Mutating a nanobody against a bacterial transcriptional regulator

The target, a bacterial transcriptional regulator: MSSTLEYIEFICNQIDEEWHPSYRKMFGDYFVYIRNKPIILVCDDVAYVKKLPCIASLMKDAESDIPFQGANEWYILDIEDRALVDEVVSALEKVSTVPLKRKRKKTP

The starting nanobody, numbered sequentially along its chain: EVQLVESGGRLVRTGGSLRLSCAASGRTSGIHVMGWFRQAPGKEREVVAAIRLIDDATWHADFVKGRFTISRDNAKNTVYLQMNSLKPEDTAVYYCAATDSSIIDPAFVNYWGQGTQVTVSS

Modelled complex:
Amino acid sequence: MSSTLEYIEFICNQIDEEWHPSYRKMFGDYFVYIRNKPIILVCDDVAYVKKLPCIASLMKDAESDIPFQGANEWYILDIEDRALVDEVVSALEKVSTVPLKRKRKKTP
Amino acid sequence: EVQLVESGGRLVRTGGSLRLSCAASGRTSGIHVMGWFRQAPGKEREVVAAIRLIDDATWHADFVKGRFTISRDNAKNTVYLQMNSLKPEDTAVYYCAATDSSIIDPAFVNYWGQGTQVTVSS
């Protein structure tokens, strides 16, 4: 069963407007964007965030599951916990600006 | 590390067809989605089409639906973009991209190719 538009809009309303939340549907699921970066994956009305080191402490008590067949596990995000959502979104948005991988020499 | 090498970009007349290829090499086992982006001069890079490698599900941007088709071969290390009914507006550098995420977006791309120029003349 796919996610409902009503649930996606609820998720966006749980996010402070300063983050400019928006969404897009792809492959039958929704992605919620934070400052134009896709941060939250929504499958079957469950919100997921990537298991990145920057949120490991924040998500230490969270359940994990695979959001789709063949995926790695992601943390399940409790979208009703606004404070947690804001901290998680802030942390993930910062790392989502990582540029294309390039080989670089160290410079002073 | 994954390397992506695009080929097939060239000059073609309006209404013509062209097939782009993207060969992936290296440690490809963690790649979940591959796709094509394009960037015209003075514009931002935009997603054109994507394919999810586990089940070959495809997605195409509305501005190319019915004209472009993403696919891949049986070896599953090469992705294609068949481009038909080309228009001058399709002129851009086309980039292959790969991600270990369930979506393909510039913020989630782990590996980019070098790009291949497609030019559509009147």

All structures and binding effects described here were computed, and none was measured.

In the first step, binding was evaluated for I54V, which was predicted to neither help nor hurt. In the binder's CDR2, I54 had only grazed target Q69, and the shorter valine kept no lasting contact. The pose shifted, and binder D105 traded its contact with target P38 for a salt bridge to target R24, with no net benefit. The starting design remained the incumbent, the best so far and the basis for the next mutation.

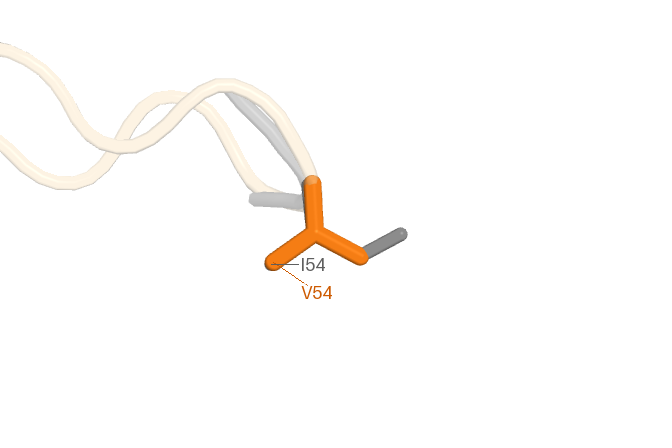
I54V, with the old binder laid onto the new pose, the old side chain gray and the new orange; target residues, blue in close-ups, are too distant to appear here. Throughout, dashed lines are the polar contacts of just the one model drawn; the text goes by what most predictions agree on, which may be fewer bonds.

One would expect the S102D variant to bind more weakly than the incumbent. In CDR3, S102 had rested against target F68, whereas the aspartate variant could not be placed reliably. The cost of putting a negative charge beside an aromatic surface was a plausible cause, and serine stayed.

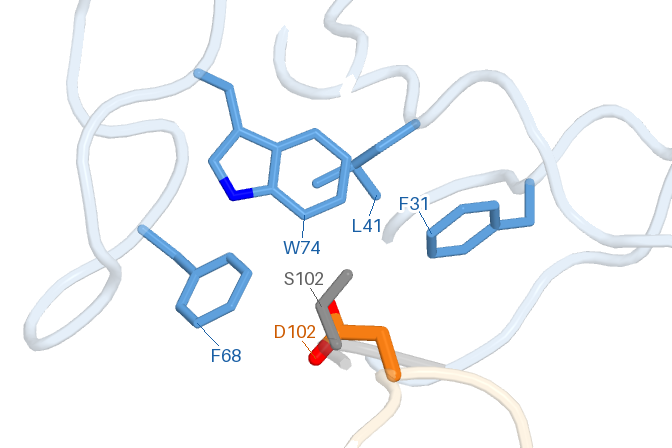
S102D with target F31, L41, F68 and W74.

With D100G introduced, predicted affinity fell. D100 in CDR3 had no persistent target contact, yet the glycine variant lacked a dependable pose and was dropped. Contacts did not explain this, though glycine may have made the loop too flexible.

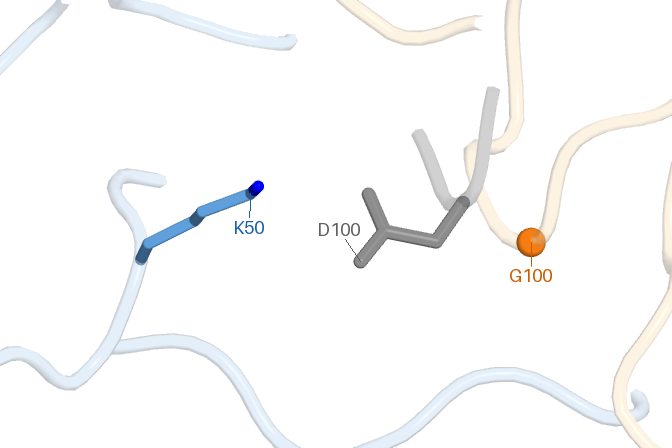
D100G with target K50.

N110S left the binder's modelled hold about as it was. Neither asparagine nor serine at this CDR3 position engaged the target steadily, so the exchange probably mattered little to the interface. The incumbent stood.

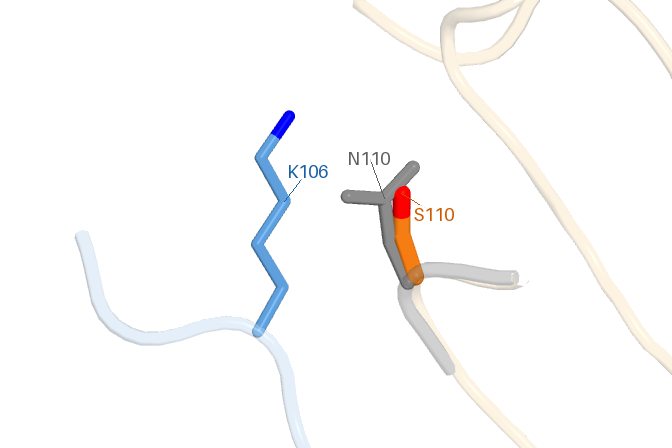
N110S with target K106, the old binder laid onto the new pose.

The predicted outcome of I103F was essentially no change in binding. In CDR3, I103 had lain against target F31, and phenylalanine kept that contact while also reaching target M26. The site seemed to accept a larger hydrophobic side chain without rewarding it, and isoleucine was retained.

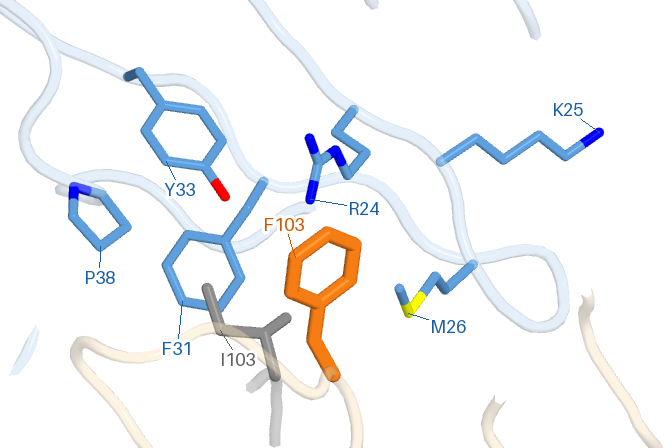
I103F with target R24, K25, M26, F31, Y33 and P38.

Binding was next evaluated for R52D, which was predicted to hurt it severely. In CDR2, R52 had leaned on target F27, and with aspartate no convincing pose emerged. Arginine can lay its long chain and flat, positive tip against an aromatic ring. Aspartate is short and negative, so it probably suited that surface in neither shape nor charge. The mutation was rejected.

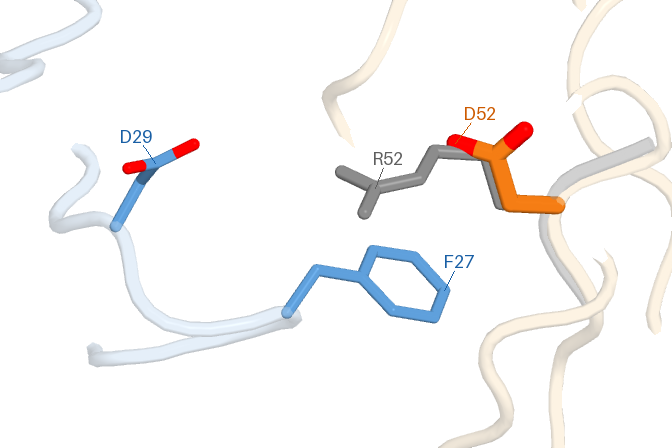
R52D with target F27 and D29, the variant laid onto the earlier design's pose.

The H32Y variant was expected to bind about as tightly as the incumbent. In CDR1, H32 had only brushed target G70, while tyrosine settled against target F68. Two aromatic rings can pair well, but a new contact need not bring a net gain, and histidine stayed.

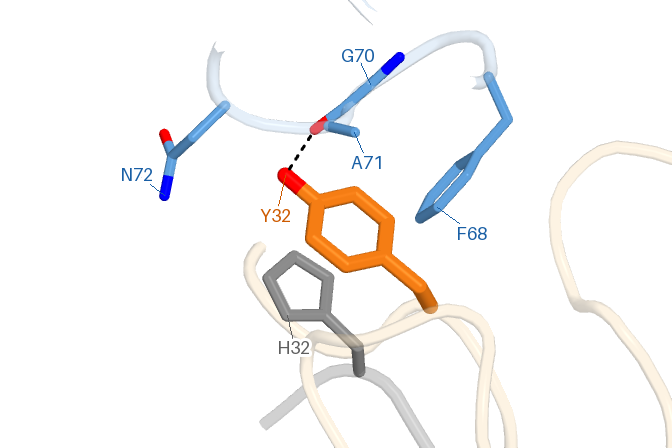
H32Y with target F68, G70, A71 and N72.

With T58V in place, computed affinity held roughly steady. Threonine and valine have similar shapes, and at this CDR2 position both merely skimmed target F27. Exchanging a hydroxyl for a methyl group apparently counted for little at so light a contact, and the incumbent was unchanged.

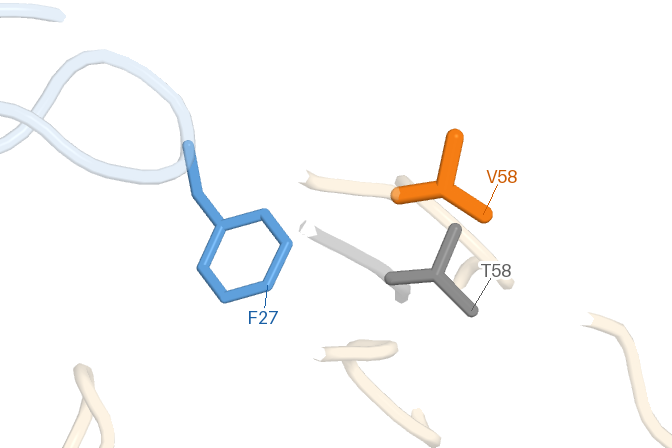
T58V with target F27.

I54S left the predicted grip on the target much as before. Serine gave up the faint contact between this CDR2 residue and target Q69, and the pose moved. Since valine had also been tolerated, neither bulk nor hydrophobicity seemed important here. Isoleucine remained.

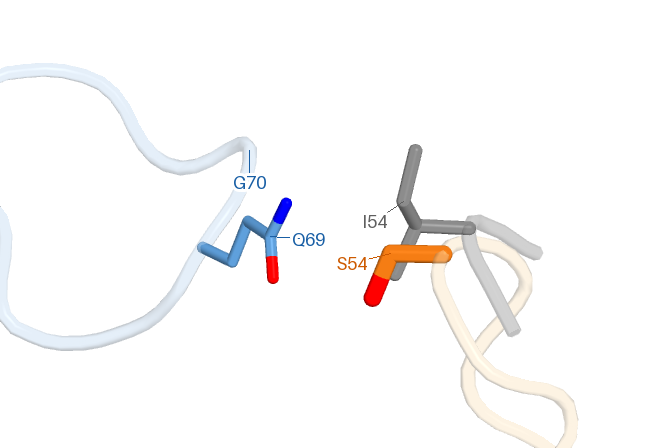
I54S with target Q69 and G70.

For I103S, the computed outcome was a loss of binding. Isoleucine had covered target F31, while the serine variant had no well-defined pose and was set aside. Unlike phenylalanine, small, polar serine probably offered too little nonpolar surface at this CDR3 position.

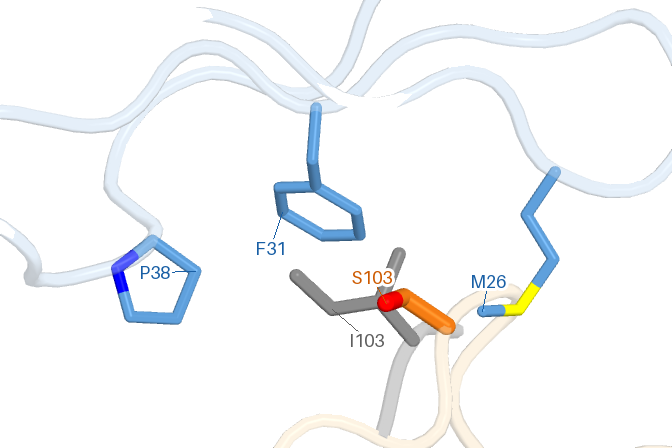
I103S with target M26, F31 and P38.

Evaluation of I51Y predicted that it would hurt binding. I51 in CDR2 had made only glancing contact with target F27, and the tyrosine variant could not be positioned with confidence. So slight a contact hardly explained the loss, though the bulky ring may have disturbed the loop that carried binder R52. The incumbent was kept.

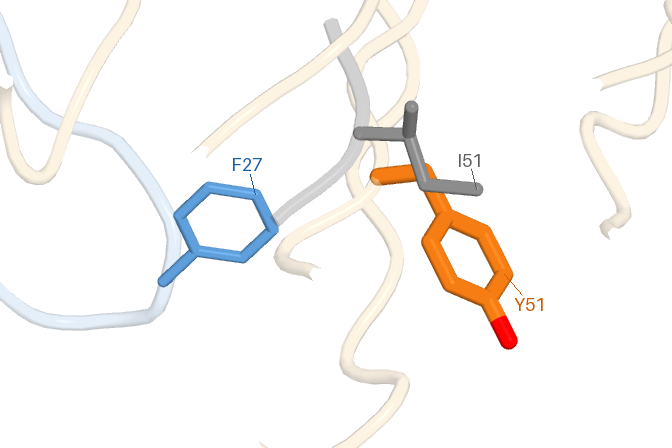
I51Y with target F27.

One would expect I103V to bind the target less tightly than the incumbent. Isoleucine's contact with target F31 gave way to an uncertain pose, and the mutation was discarded. Valine is hydrophobic but one carbon smaller. Taken with the serine and phenylalanine results, this suggested that binder position 103 needed reach as well as nonpolar character.

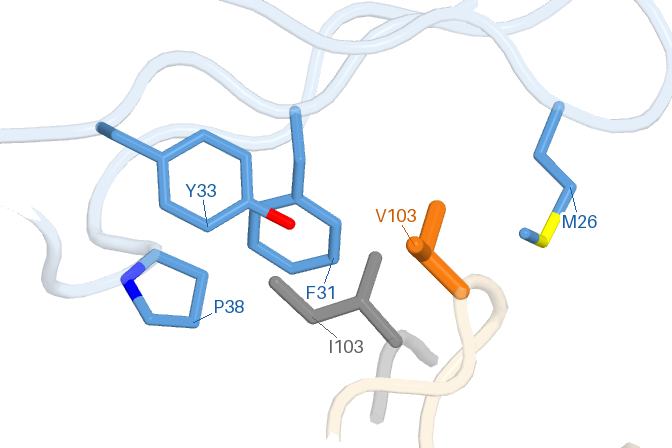
I103V with target M26, F31, Y33 and P38.

Once W59F was introduced, modelled affinity dropped. W59 in CDR2 had spanned target M26 and F27, but the phenylalanine variant yielded no trustworthy pose. A single ring probably could not cover this hydrophobic patch as the broader indole had, and tryptophan stayed.

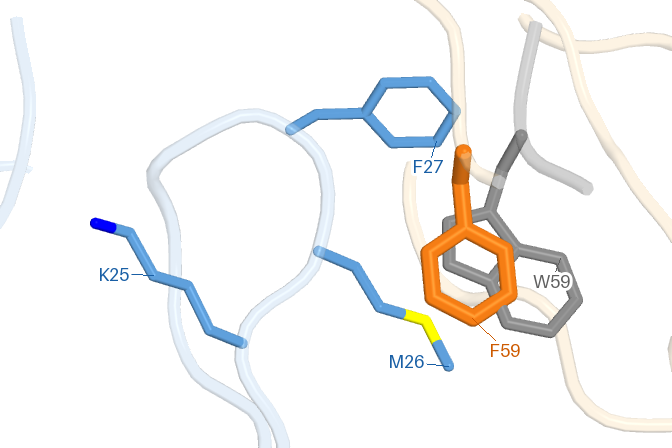
W59F with target K25, M26 and F27.

F108L left the predicted hold on the target tighter. In CDR3, F108 had touched target P38, and leucine kept that contact while adding target F31. The pose shifted, bringing binder I103 against target R24, while binder D105 left target P38 and formed a salt bridge with that same arginine. Branched leucine may have seated more closely than the flat, rigid ring. The salt bridge had appeared with I54V to no benefit, so it was unlikely to be the whole explanation. The F108L variant became the incumbent.

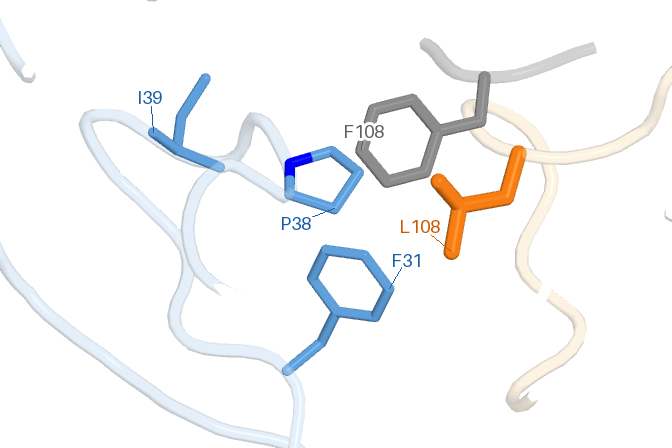
F108L with target F31, P38 and I39.

The modelled outcome of S101L, added to that design, was an improvement in binding. S101 in CDR3 had scarcely reached target F31 and F68, whereas leucine nestled against both and against target W74. Filling this aromatic hollow with a nonpolar side chain was the likely benefit. Nearby, binder S102 gained a hydrogen bond to target D29, which binder I103 now also touched. The new incumbent carried S101L/F108L.

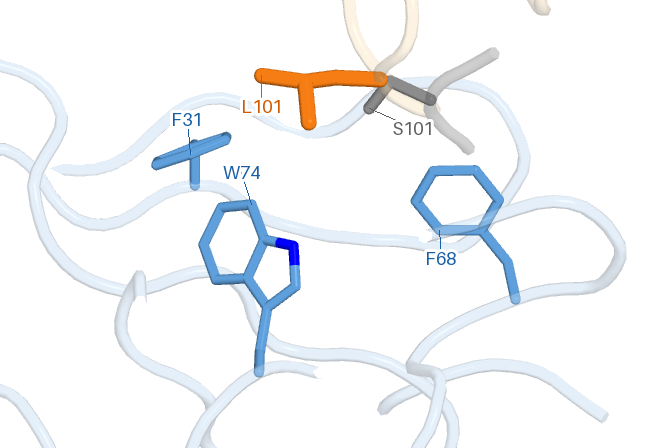
S101L with target F31, F68 and W74.

Binding was then evaluated for S102P, which was predicted to help. Proline gave up serine's hydrogen bond to target D29, kept the contact with target F68 and added one with target L41. Its nonpolar ring plausibly suited a surface where aspartate had fared poorly, and it may also have stiffened CDR3 in a useful shape. S101L/S102P/F108L became the incumbent.

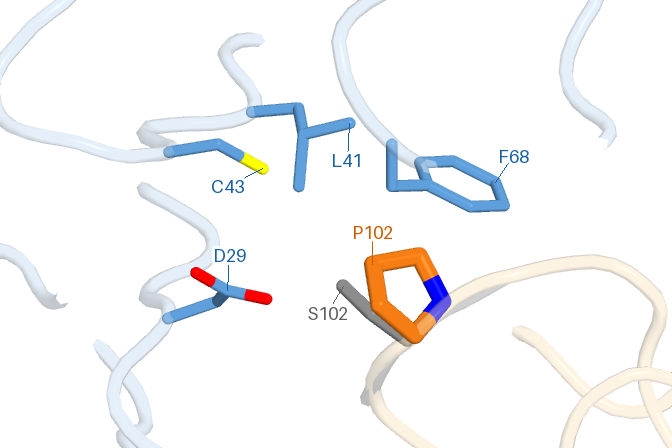
S102P with target D29, L41, C43 and F68.

The L108R variant was expected to bind far more weakly than the incumbent. Arginine still met target P38 but lost leucine's contact with target F31, and binder I103 parted from target D29. A long, charged side chain probably fitted badly in a nonpolar site that had accepted phenylalanine and favored leucine. L108 was kept.

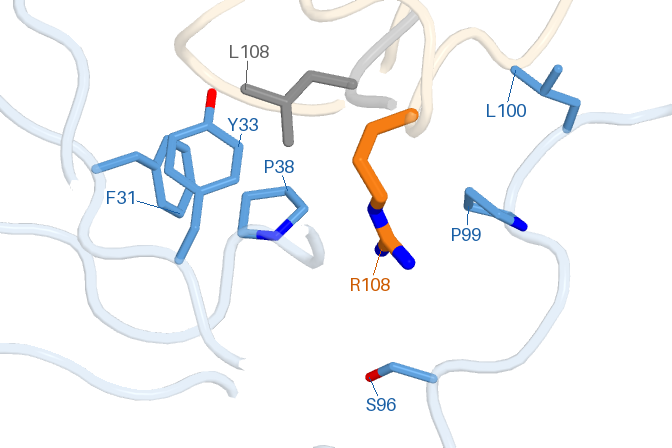
L108R with target F31, Y33, P38, S96, P99 and L100.

The best design overall carried S101L/S102P/F108L and was predicted, with a confidently modelled interface, to bind far better than the start: EVQLVESGGRLVRTGGSLRLSCAASGRTSGIHVMGWFRQAPGKEREVVAAIRLIDDATWHADFVKGRFTISRDNAKNTVYLQMNSLKPEDTAVYYCAATDLPIIDPALVNYWGQGTQVTVSS

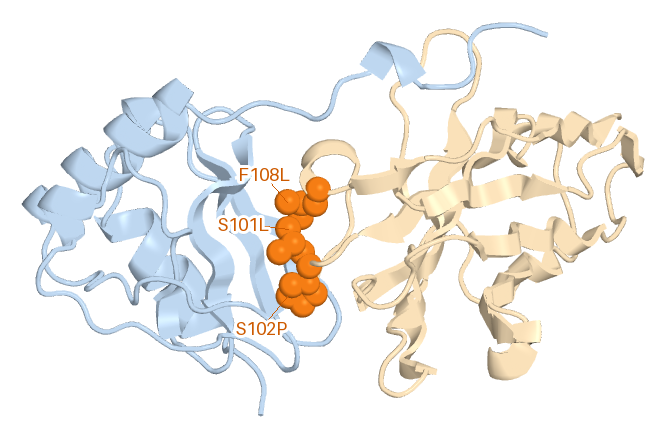
The whole final complex, with the target pale blue, the binder pale orange and the side chains of S101L/S102P/F108L as orange spheres.

Taken together, the predictions favored a binder that covered the target's exposed hydrophobic residues with well-fitted side chains. Binder V33, A50, R52, A57 and W59 surrounded target F27, while binder W59 and I104 met target M26. Here, long, positive arginine was preferred at position 52 and broad tryptophan at 59.

In CDR3, the predictions favored leucine at 101 against target F31, F68 and W74, proline at 102 against target L41 and F68, a hydrophobic residue of at least isoleucine's size at 103, and leucine at 108 against target F31 and P38. Binder D105 added a salt bridge to target R24 and a hydrogen bond to target Y33, though it was never mutated to test their worth.

The mutations tried at binder positions 32, 54, 58 and 110 made little predicted difference. The predictions argued against aspartate at 52 or 102, arginine at 108, smaller side chains at 59 or 103, tyrosine at 51 and glycine at 100.